The target is a bacterial type II toxin-antitoxin system toxin of the RelE/ParE family.

Target sequence: MAYKLAIPEHTEHQIDKCISYIVNTLRNPSAASAVLDDIEHAYDLLEETAESFAFCKDPYLQSKGYRKLTLEKHDYVFIYRVDGETVYLAGFFHMLENYRTKL

Starting nanobody (VHH), numbered sequentially along the chain: QVQLVESGGGMVQPGGSLRLSCAASGFKFSRYKMHWVRRAPGKGPEWVSTIDQLGYIISYADSVEGRFTISRDNAKNTLYLQMNSLKPEDTALYYCAKGRRGADGSVKWYWGQGTQVTVSS

Structure prediction before any mutation:
Amino acid sequence: MAYKLAIPEHTEHQIDKCISYIVNTLRNPSAASAVLDDIEHAYDLLEETAESFAFCKDPYLQSKGYRKLTLEKHDYVFIYRVDGETVYLAGFFHMLENYRTKL
Amino acid sequence: QVQLVESGGGMVQPGGSLRLSCAASGFKFSRYKMHWVRRAPGKGPEWVSTIDQLGYIISYADSVEGRFTISRDNAKNTLYLQMNSLKPEDTALYYCAKGRRGADGSVKWYWGQGTQVTVSS
């Protein structure tokens, strides 16, 4: 493992809201499980090679060192920063969100 | 670091029941699929069961389906295997397992120490 993940409570809450919406509002627990599979793989990739993924294209976010990892099979992104051997997962968003205003 | 500690094994007669537990630490348990794998004497590892992160999607090896029930308690970071109608061929060292999928698509496995189940008359 090259990196350790730091997942703050607000990011865990963002994930939980997404999963809860799919399970409880859309009544589709198998789709929620599929999103969680993608999240699990994203965690593994970040622990292995977090600095392989691109910086955010937004100049402000890029200047702060934020990178973006898009989930393999779903339209969600992790916005994160690498500080030494730690990957700080700053947020979890839908791809179309204006997440600059939320960071 | 990932730690998995299995318990609940023992000796039982054919037709008996056992409940295995696996205490997990060092990772966010609720975000990972979990697995049971067993190793019979003189044999390689055999996949037994898988449960998804939410406990909704569950699968079993044909040899145990209908007799074993996997479950998890994400609040207690614990994985379970309820084993009913045990047969001598279920005798094995049972492991709790977590996978890690690399960028190249390969999977690396983390195992506990295992808990011994012995089914004999």
């Amino acid at each position: 493992m090259a990196y350790k993940l730091a997942i703050p409570e607000h990011t865990e809450h963002q994930i939980d809201k997404c999963i809860s919406y799919i399970v409880n509002t859309l009544r589709n627990p198998s789709a929620a499980s599929a999103v969680l599979d993608d999240i699990e793989h994203a965690y593994d990739l970040l622990e292995e090679t977090a600095e392989s993924f691109a910086f955010c294209k937004d100049p402000y976010l890029q200047s702060k060192g934020y990178r973006k990892l898009t989930l393999e099979k779903h339209d969600y992104v992790f916005i994160y920063r690498v500080d030494g051997e730690t990957v700080y997962l700053a947020g979890f968003f839908h791809m179309l969100e204006n997440y600059r205003t939320k960071l | 670091q990932v730690q998995l500690v299995e318990s609940g094994g023992g000796m039982v007669q054919p037709g008996g029941s056992l409940r295995l537990s696996c205490a997990a630490s060092g990772f966010k348990f609720s975000r990972y699929k979990m697995h049971w794998v067993r190793r019979a004497p003189g044999k390689g590892p055999e996949w037994v069961s898988t449960i998804d992160q939410l406990g909704y999607i569950i699968s079993y090896a044909d040899s145990v389906e209908g007799r074993f029930t996997i479950s998890r308690d994400n609040a207690k970071n614990t994985l379970y295997l309820q084993m009913n109608s045990l047969k001598p061929e279920d005798t094995a060292l049972y492991y709790c397992a977590k996978g890690r999928r690399g960028a190249d698509g390969s999977v690396k496995w983390y195992w506990g120490q295992g808990t011994q189940v012995t089914v004999s008359s």

All structures and binding outcomes described here are computed predictions, and none has been measured.

## Trial 1: Tyr32 to Val

In the binder's CDR1, Tyr32 rests against the target's Glu40 and Tyr43. Changing it to Val weakens predicted binding, so the starting design remains the baseline. Val32 only grazes Glu40, and although new polar contacts form elsewhere, the binder's Arg31 loses Tyr43 and its Lys33 loses a backbone hydrogen bond to Glu40. Valine is probably too short to support the loop against this helix.

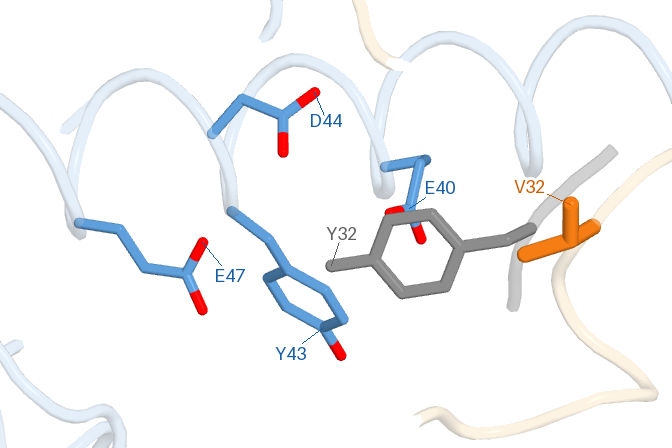
Tyr32 to Val near target Glu40 and Tyr43, with the old side chain gray, the new one orange and target residues blue. These views use one predicted model apiece and draw its polar contacts as dashes; the text goes by what most predictions agree on, which may be fewer bonds.

## Trial 2: Tyr32 to Arg

The same tyrosine, with its ring against Glu40 and Tyr43, now becomes Arg. The variant scores level with the baseline and is not kept. Arg32 lies along the target's Glu40 and forms salt bridges with Glu40 and Asp44. Charge pairing on this acidic surface plausibly compensates for the lost aromatic contact.

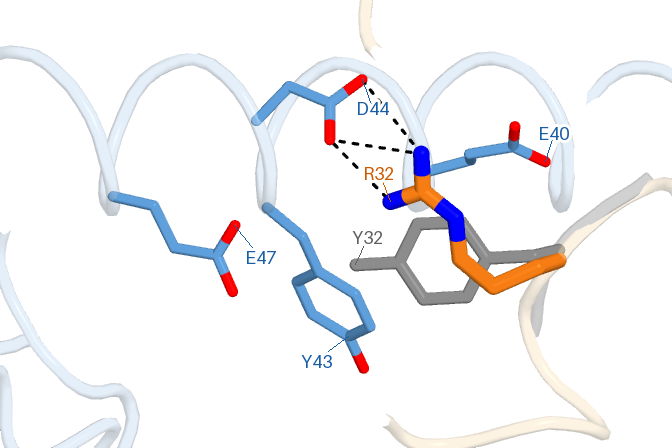
Tyr32 to Arg, with target Glu40, Tyr43 and Asp44.

## Trial 3: Arg100 to Ser

Arg100 in CDR3, which touches the target's Met1 and Asp44, is shortened to Ser. Predicted binding is essentially unchanged, and arginine stays. Ser100 hardly reaches Asp44, but the binder's Tyr32 gains a hydrogen bond to that residue, which may offset the loss.

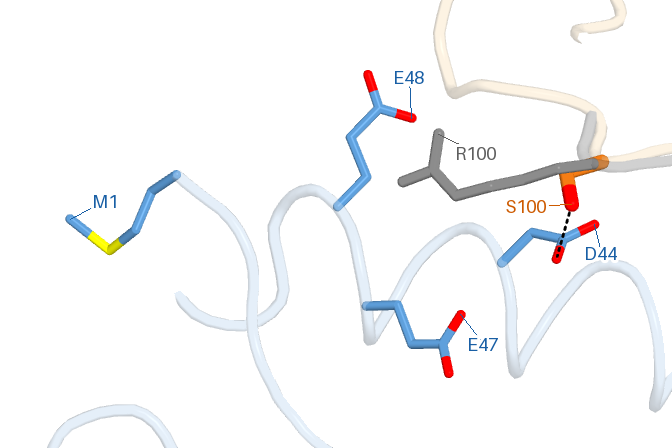
Arg100 to Ser, with target Met1 and Asp44.

## Trial 4: Tyr32 to Asn

A small polar amide, Asn, replaces the binder's Tyr32 and its packing against Glu40 and Tyr43. This design scores far below the baseline and is discarded. No reliable pose emerges, so its contacts cannot be read. Taken with the valine result, this suggests that short side chains serve the position poorly.

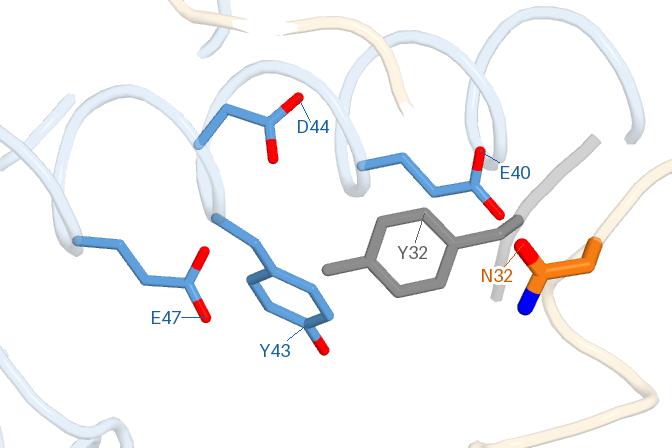
Tyr32 to Asn, with target Glu40, Tyr43 and Asp44.

## Trial 5: Arg31 to His and Gln53 to Leu

Arg31 in CDR1, which forms salt bridges with the target's Glu12 and Asp16 and leans on Tyr43, becomes His. Gln53 in CDR2, which lies against the target's Leu36 and hydrogen-bonds to its backbone and to Asp37 and Glu40, becomes Leu. Predicted binding is stronger, and both changes enter the baseline.

The binder shifts on the target. His31 settles against Leu5, Ile7 and Tyr43, while Leu53 and the neighboring Asp52 contact Leu36. The binder's Tyr32 trades Tyr43 for packing and a hydrogen bond with Asp44, and its Tyr56 leaves Pro29. Covering nonpolar surface appears to be worth more than the lost polar bonds, which must compete with water, though neither change can be credited alone.

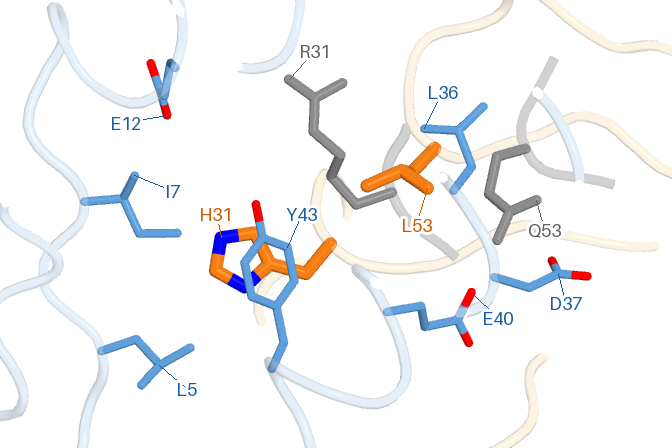
Arg31 to His and Gln53 to Leu, with target Leu5, Ile7, Glu12, Leu36 and Tyr43.

## Trial 6: Tyr32 to Trp and Leu54 to Phe

The binder's Tyr32, now against Glu40 and Asp44, becomes Trp, and its Leu54, against the target's Ile19 and Leu36, becomes Phe. The pair scores below the baseline and is dropped. Trp32 keeps the hydrogen bond to Asp44 and touches Glu40, Tyr43 and Glu47, while Phe54 adds Ile15 and Asp16. The binder's His31 loses Leu5 and meets Glu12. The larger rings may disturb the fit despite reaching more of the target, but either could be responsible.

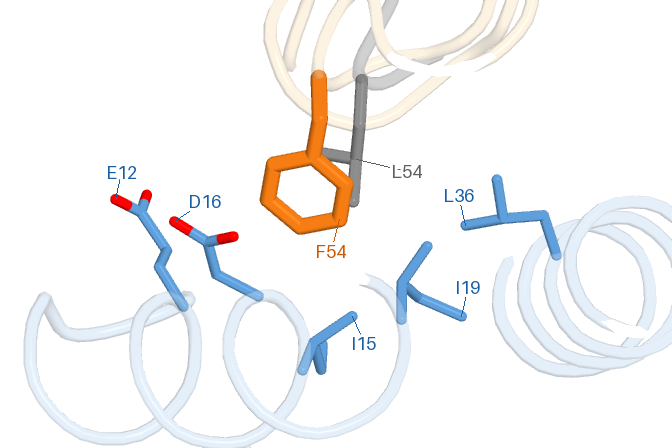
Leu54 to Phe, with target Ile15, Asp16, Ile19 and Leu36.

## Trial 7: Tyr32 to His

Tyr32, still lying against the target's Glu40 and hydrogen-bonded to Asp44, is changed to His. The result scores above the baseline and replaces it. His32 hydrogen-bonds to Glu40, and the binder's Arg100 gains a hydrogen bond to the backbone of Asp44. A compact polar ring may suit the shifted pose, although Val, Arg and Asn were tried before that shift and are not directly comparable.

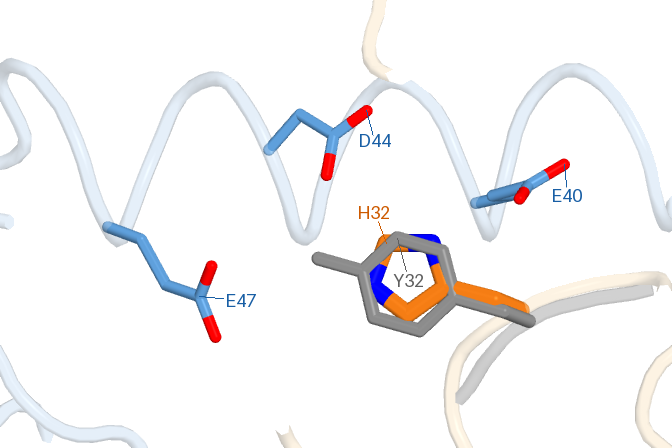
Tyr32 to His, with target Glu40, Asp44 and Glu47.

## Trial 8: Ala103 to Lys

Ala103 in CDR3, whose backbone hydrogen-bonds to the target's Glu48, becomes Lys. Predicted binding holds steady, and alanine is retained. Lys103 makes the same backbone bond and adds no salt bridge, so the contact seems to owe little to the side chain.

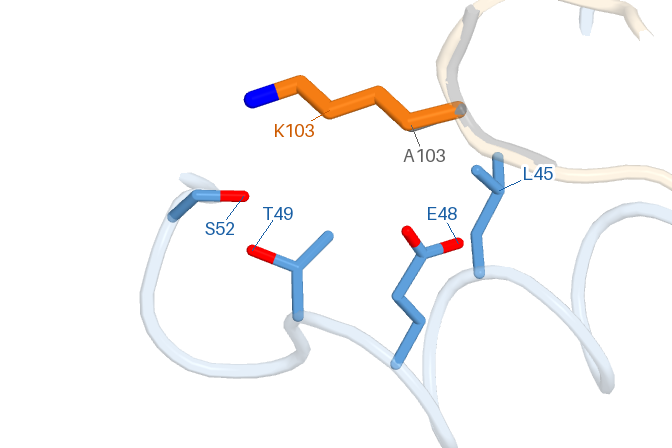
Ala103 to Lys, with target Leu45 and Glu48.

## Trial 9: Leu53 to Val

The binder's Leu53, which in this baseline touches the target's Leu36 and Tyr43, is trimmed to Val. Predicted binding is much weaker, and leucine stays. Val53 retains Leu36 but does not reach Tyr43. Elsewhere, binder residues His31, Asp52 and Tyr56 lose contacts with Leu5, Leu36 and Asp16, respectively, and gains such as a salt bridge from binder Lys28 to Glu12 do not compensate. The site apparently needs leucine's reach as well as its nonpolar character.

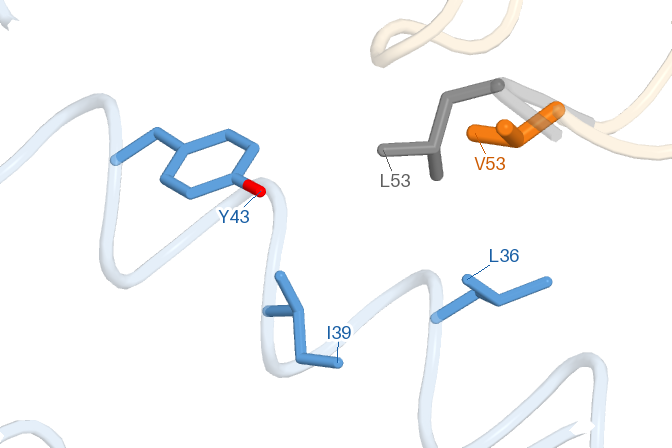
Leu53 to Val, with target Leu36, Ile39 and Tyr43.

## Trial 10: Phe29 to Ile

Phe29 in CDR1 has no persistent contact with the target and is changed to Ile. The variant scores above the baseline, and Ile29 is carried forward. It makes no lasting target contact either, and the binder's His31 loses Leu5, so the contacts do not explain the gain. An effect on the shape of CDR1 is possible, since this position commonly faces into the nanobody.

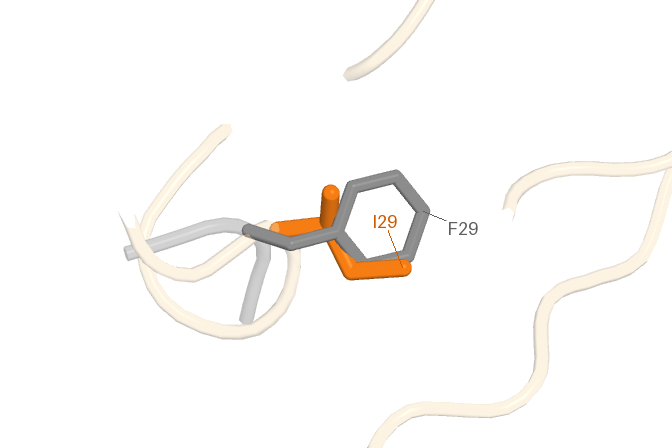
Phe29 to Ile, with no target residue near enough to be drawn.

## Trial 11: Gly102 to Ser

Gly102 in CDR3, which only brushes the target's His41, Leu45 and Glu48, becomes Ser. The design scores about the same as the baseline and is set aside. Ser102 sits just as lightly on those residues, suggesting room for a small side chain but no useful partner for its hydroxyl.

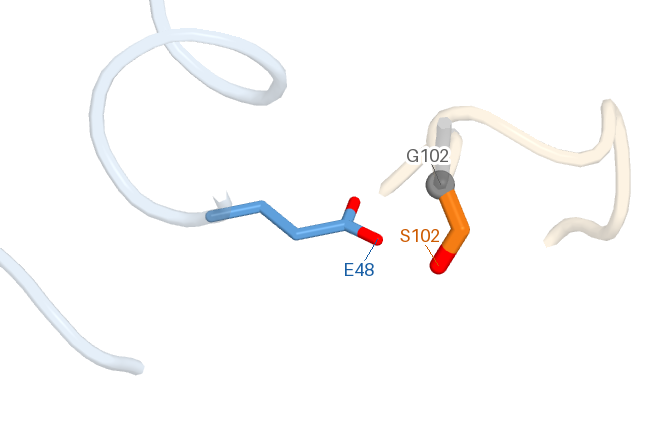
Gly102 to Ser, with target Glu48.

## Trial 12: Leu54 to Gln and Tyr56 to Trp

In CDR2, Leu54 becomes Gln and Tyr56 becomes Trp. The leucine contacts the target's Ile19 and Leu36, while the tyrosine lies along Asp16, Ile19, Ser20 and Val23 and hydrogen-bonds to Asp16. Together the changes score far below the baseline, and neither is kept.

Gln54 loses the hydrophobic contacts and merely skims Glu12. Trp56 preserves most of the tyrosine's interactions but loses Val23. Placing a polar amide at a nonpolar patch is a plausible cause, though the trial does not separate it from the larger ring.

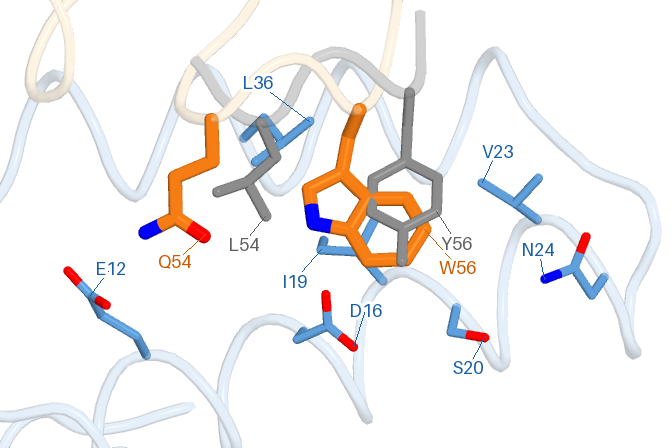
Leu54 to Gln and Tyr56 to Trp, with target Asp16, Ile19, Val23 and Leu36.

## Trial 13: Gly99 to Asn

Gly99 in CDR3, in marginal contact with the target's Glu40 and Asp44, is changed to Asn. There is no appreciable difference in predicted binding, so glycine remains. Asn99 is equally peripheral, and its amide apparently finds no steady partner on the target.

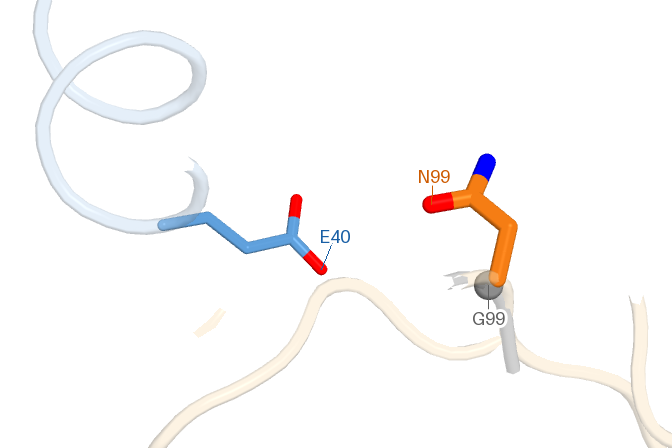
Gly99 to Asn, with target Glu40.

## Trial 14: Asp52 to Ile

Asp52 in CDR2 sits against the target's Leu36 and is replaced by the nonpolar Ile. The design falls far below the baseline and is rejected. The complex cannot be placed with confidence, leaving no contacts to explain the drop. Aspartate often stabilizes turns by bonding to nearby backbone, and isoleucine may remove such support from CDR2.

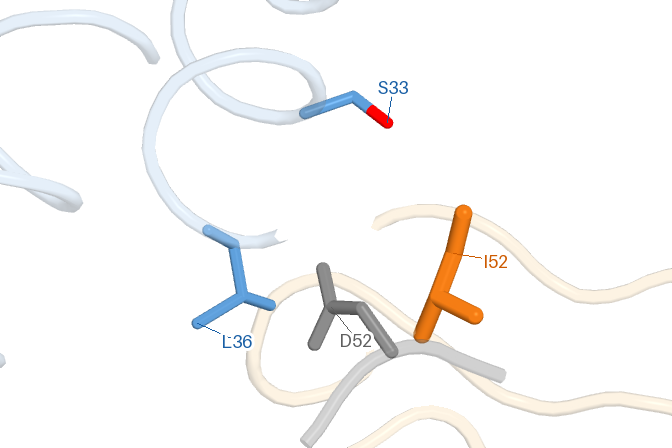
Asp52 to Ile, with target Ser33 and Leu36.

## Trial 15: His31 to Arg and His32 to Arg

The binder's His31, against the target's Ile7 and Tyr43, and His32, hydrogen-bonded to Glu40, both become Arg. Predicted binding is comparable to that of the baseline, which keeps its histidines. Arg31 maintains the packing and hydrogen-bonds to the backbone of the target's Leu5. Arg32 rests on Glu40 and forms salt bridges with Asp44 and Glu47, while the binder's Leu53 loses Tyr43. That loss, or the cost of ordering long charged side chains, may cancel the new bonds.

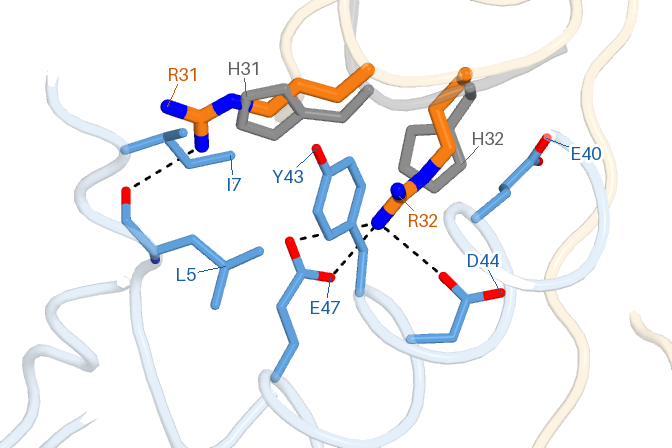
His31 to Arg and His32 to Arg, with target Leu5, Ile7, Glu40, Asp44 and Glu47.

## Trial 16: Lys33 to Asn

Lys33 in CDR1, which has a salt bridge with the target's Asp37 and a backbone hydrogen bond to Glu40, becomes Asn. The variant scores on a par with the baseline and is not adopted. Asn33 keeps the backbone bond, lies against Glu40 and hydrogen-bonds to both acids. The binder's Leu54 gains Ile15 as its Leu53 loses Tyr43. Neutral hydrogen bonds seem able to stand in for the charge pair.

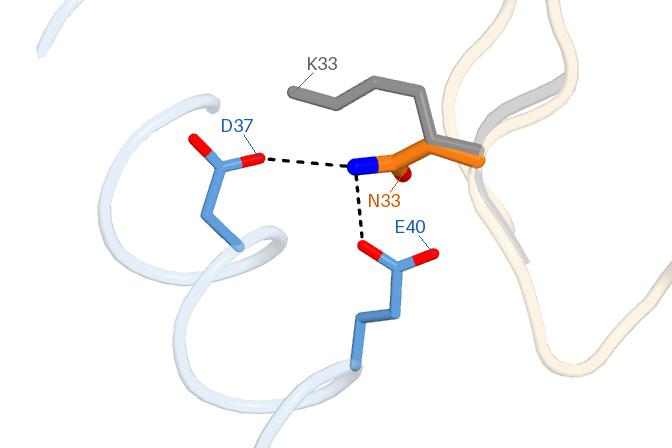
Lys33 to Asn, with target Asp37 and Glu40.

## The resulting design

The best design overall comes from trial 10 and carries Phe29 to Ile, Arg31 to His, Tyr32 to His and Gln53 to Leu. It scores far above the starting design, and its interface is predicted with confidence.

Final sequence: QVQLVESGGGMVQPGGSLRLSCAASGFKISHHKMHWVRRAPGKGPEWVSTIDLLGYIISYADSVEGRFTISRDNAKNTLYLQMNSLKPEDTALYYCAKGRRGADGSVKWYWGQGTQVTVSS

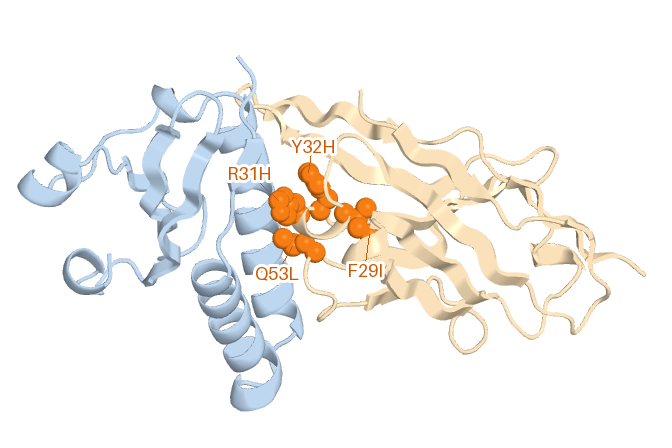
The whole final complex, with the target pale blue, the binder pale orange and side chains that differ from the start as orange spheres.

## What the target wants from a binder

The predictions favor a CDR2 that covers the nonpolar faces of the target's helices, with Leu53 reaching Leu36 and Tyr43, Leu54 spanning Ile19 and Leu36, and Tyr56 lying from Asp16 to Val23. In CDR1 they favor Ile over Phe at 29, a residue at 31 that can rest on Ile7 and Tyr43, and hydrogen-bond donors at 32 and 33 for the acidic stretch around Asp37 and Glu40. Histidines at 31 and 32 serve, as does a pair of arginines, and position 33 accepts Lys or Asn. CDR3 adds polar contacts, from Arg100 to Asp44 and Glu47, from Arg101 to Glu72 and from the backbone of residue 103 to Glu48, but the changes tried in that loop make little difference.

The changes to avoid, on these predictions, are Val or Asn at binder position 32, Ile at 52, Val at 53, and the pairs Trp32 with Phe54 and Gln54 with Trp56. Extra bulk or extra salt bridges do not reliably strengthen predicted binding, which appears to depend more on side chains of suitable length and shape.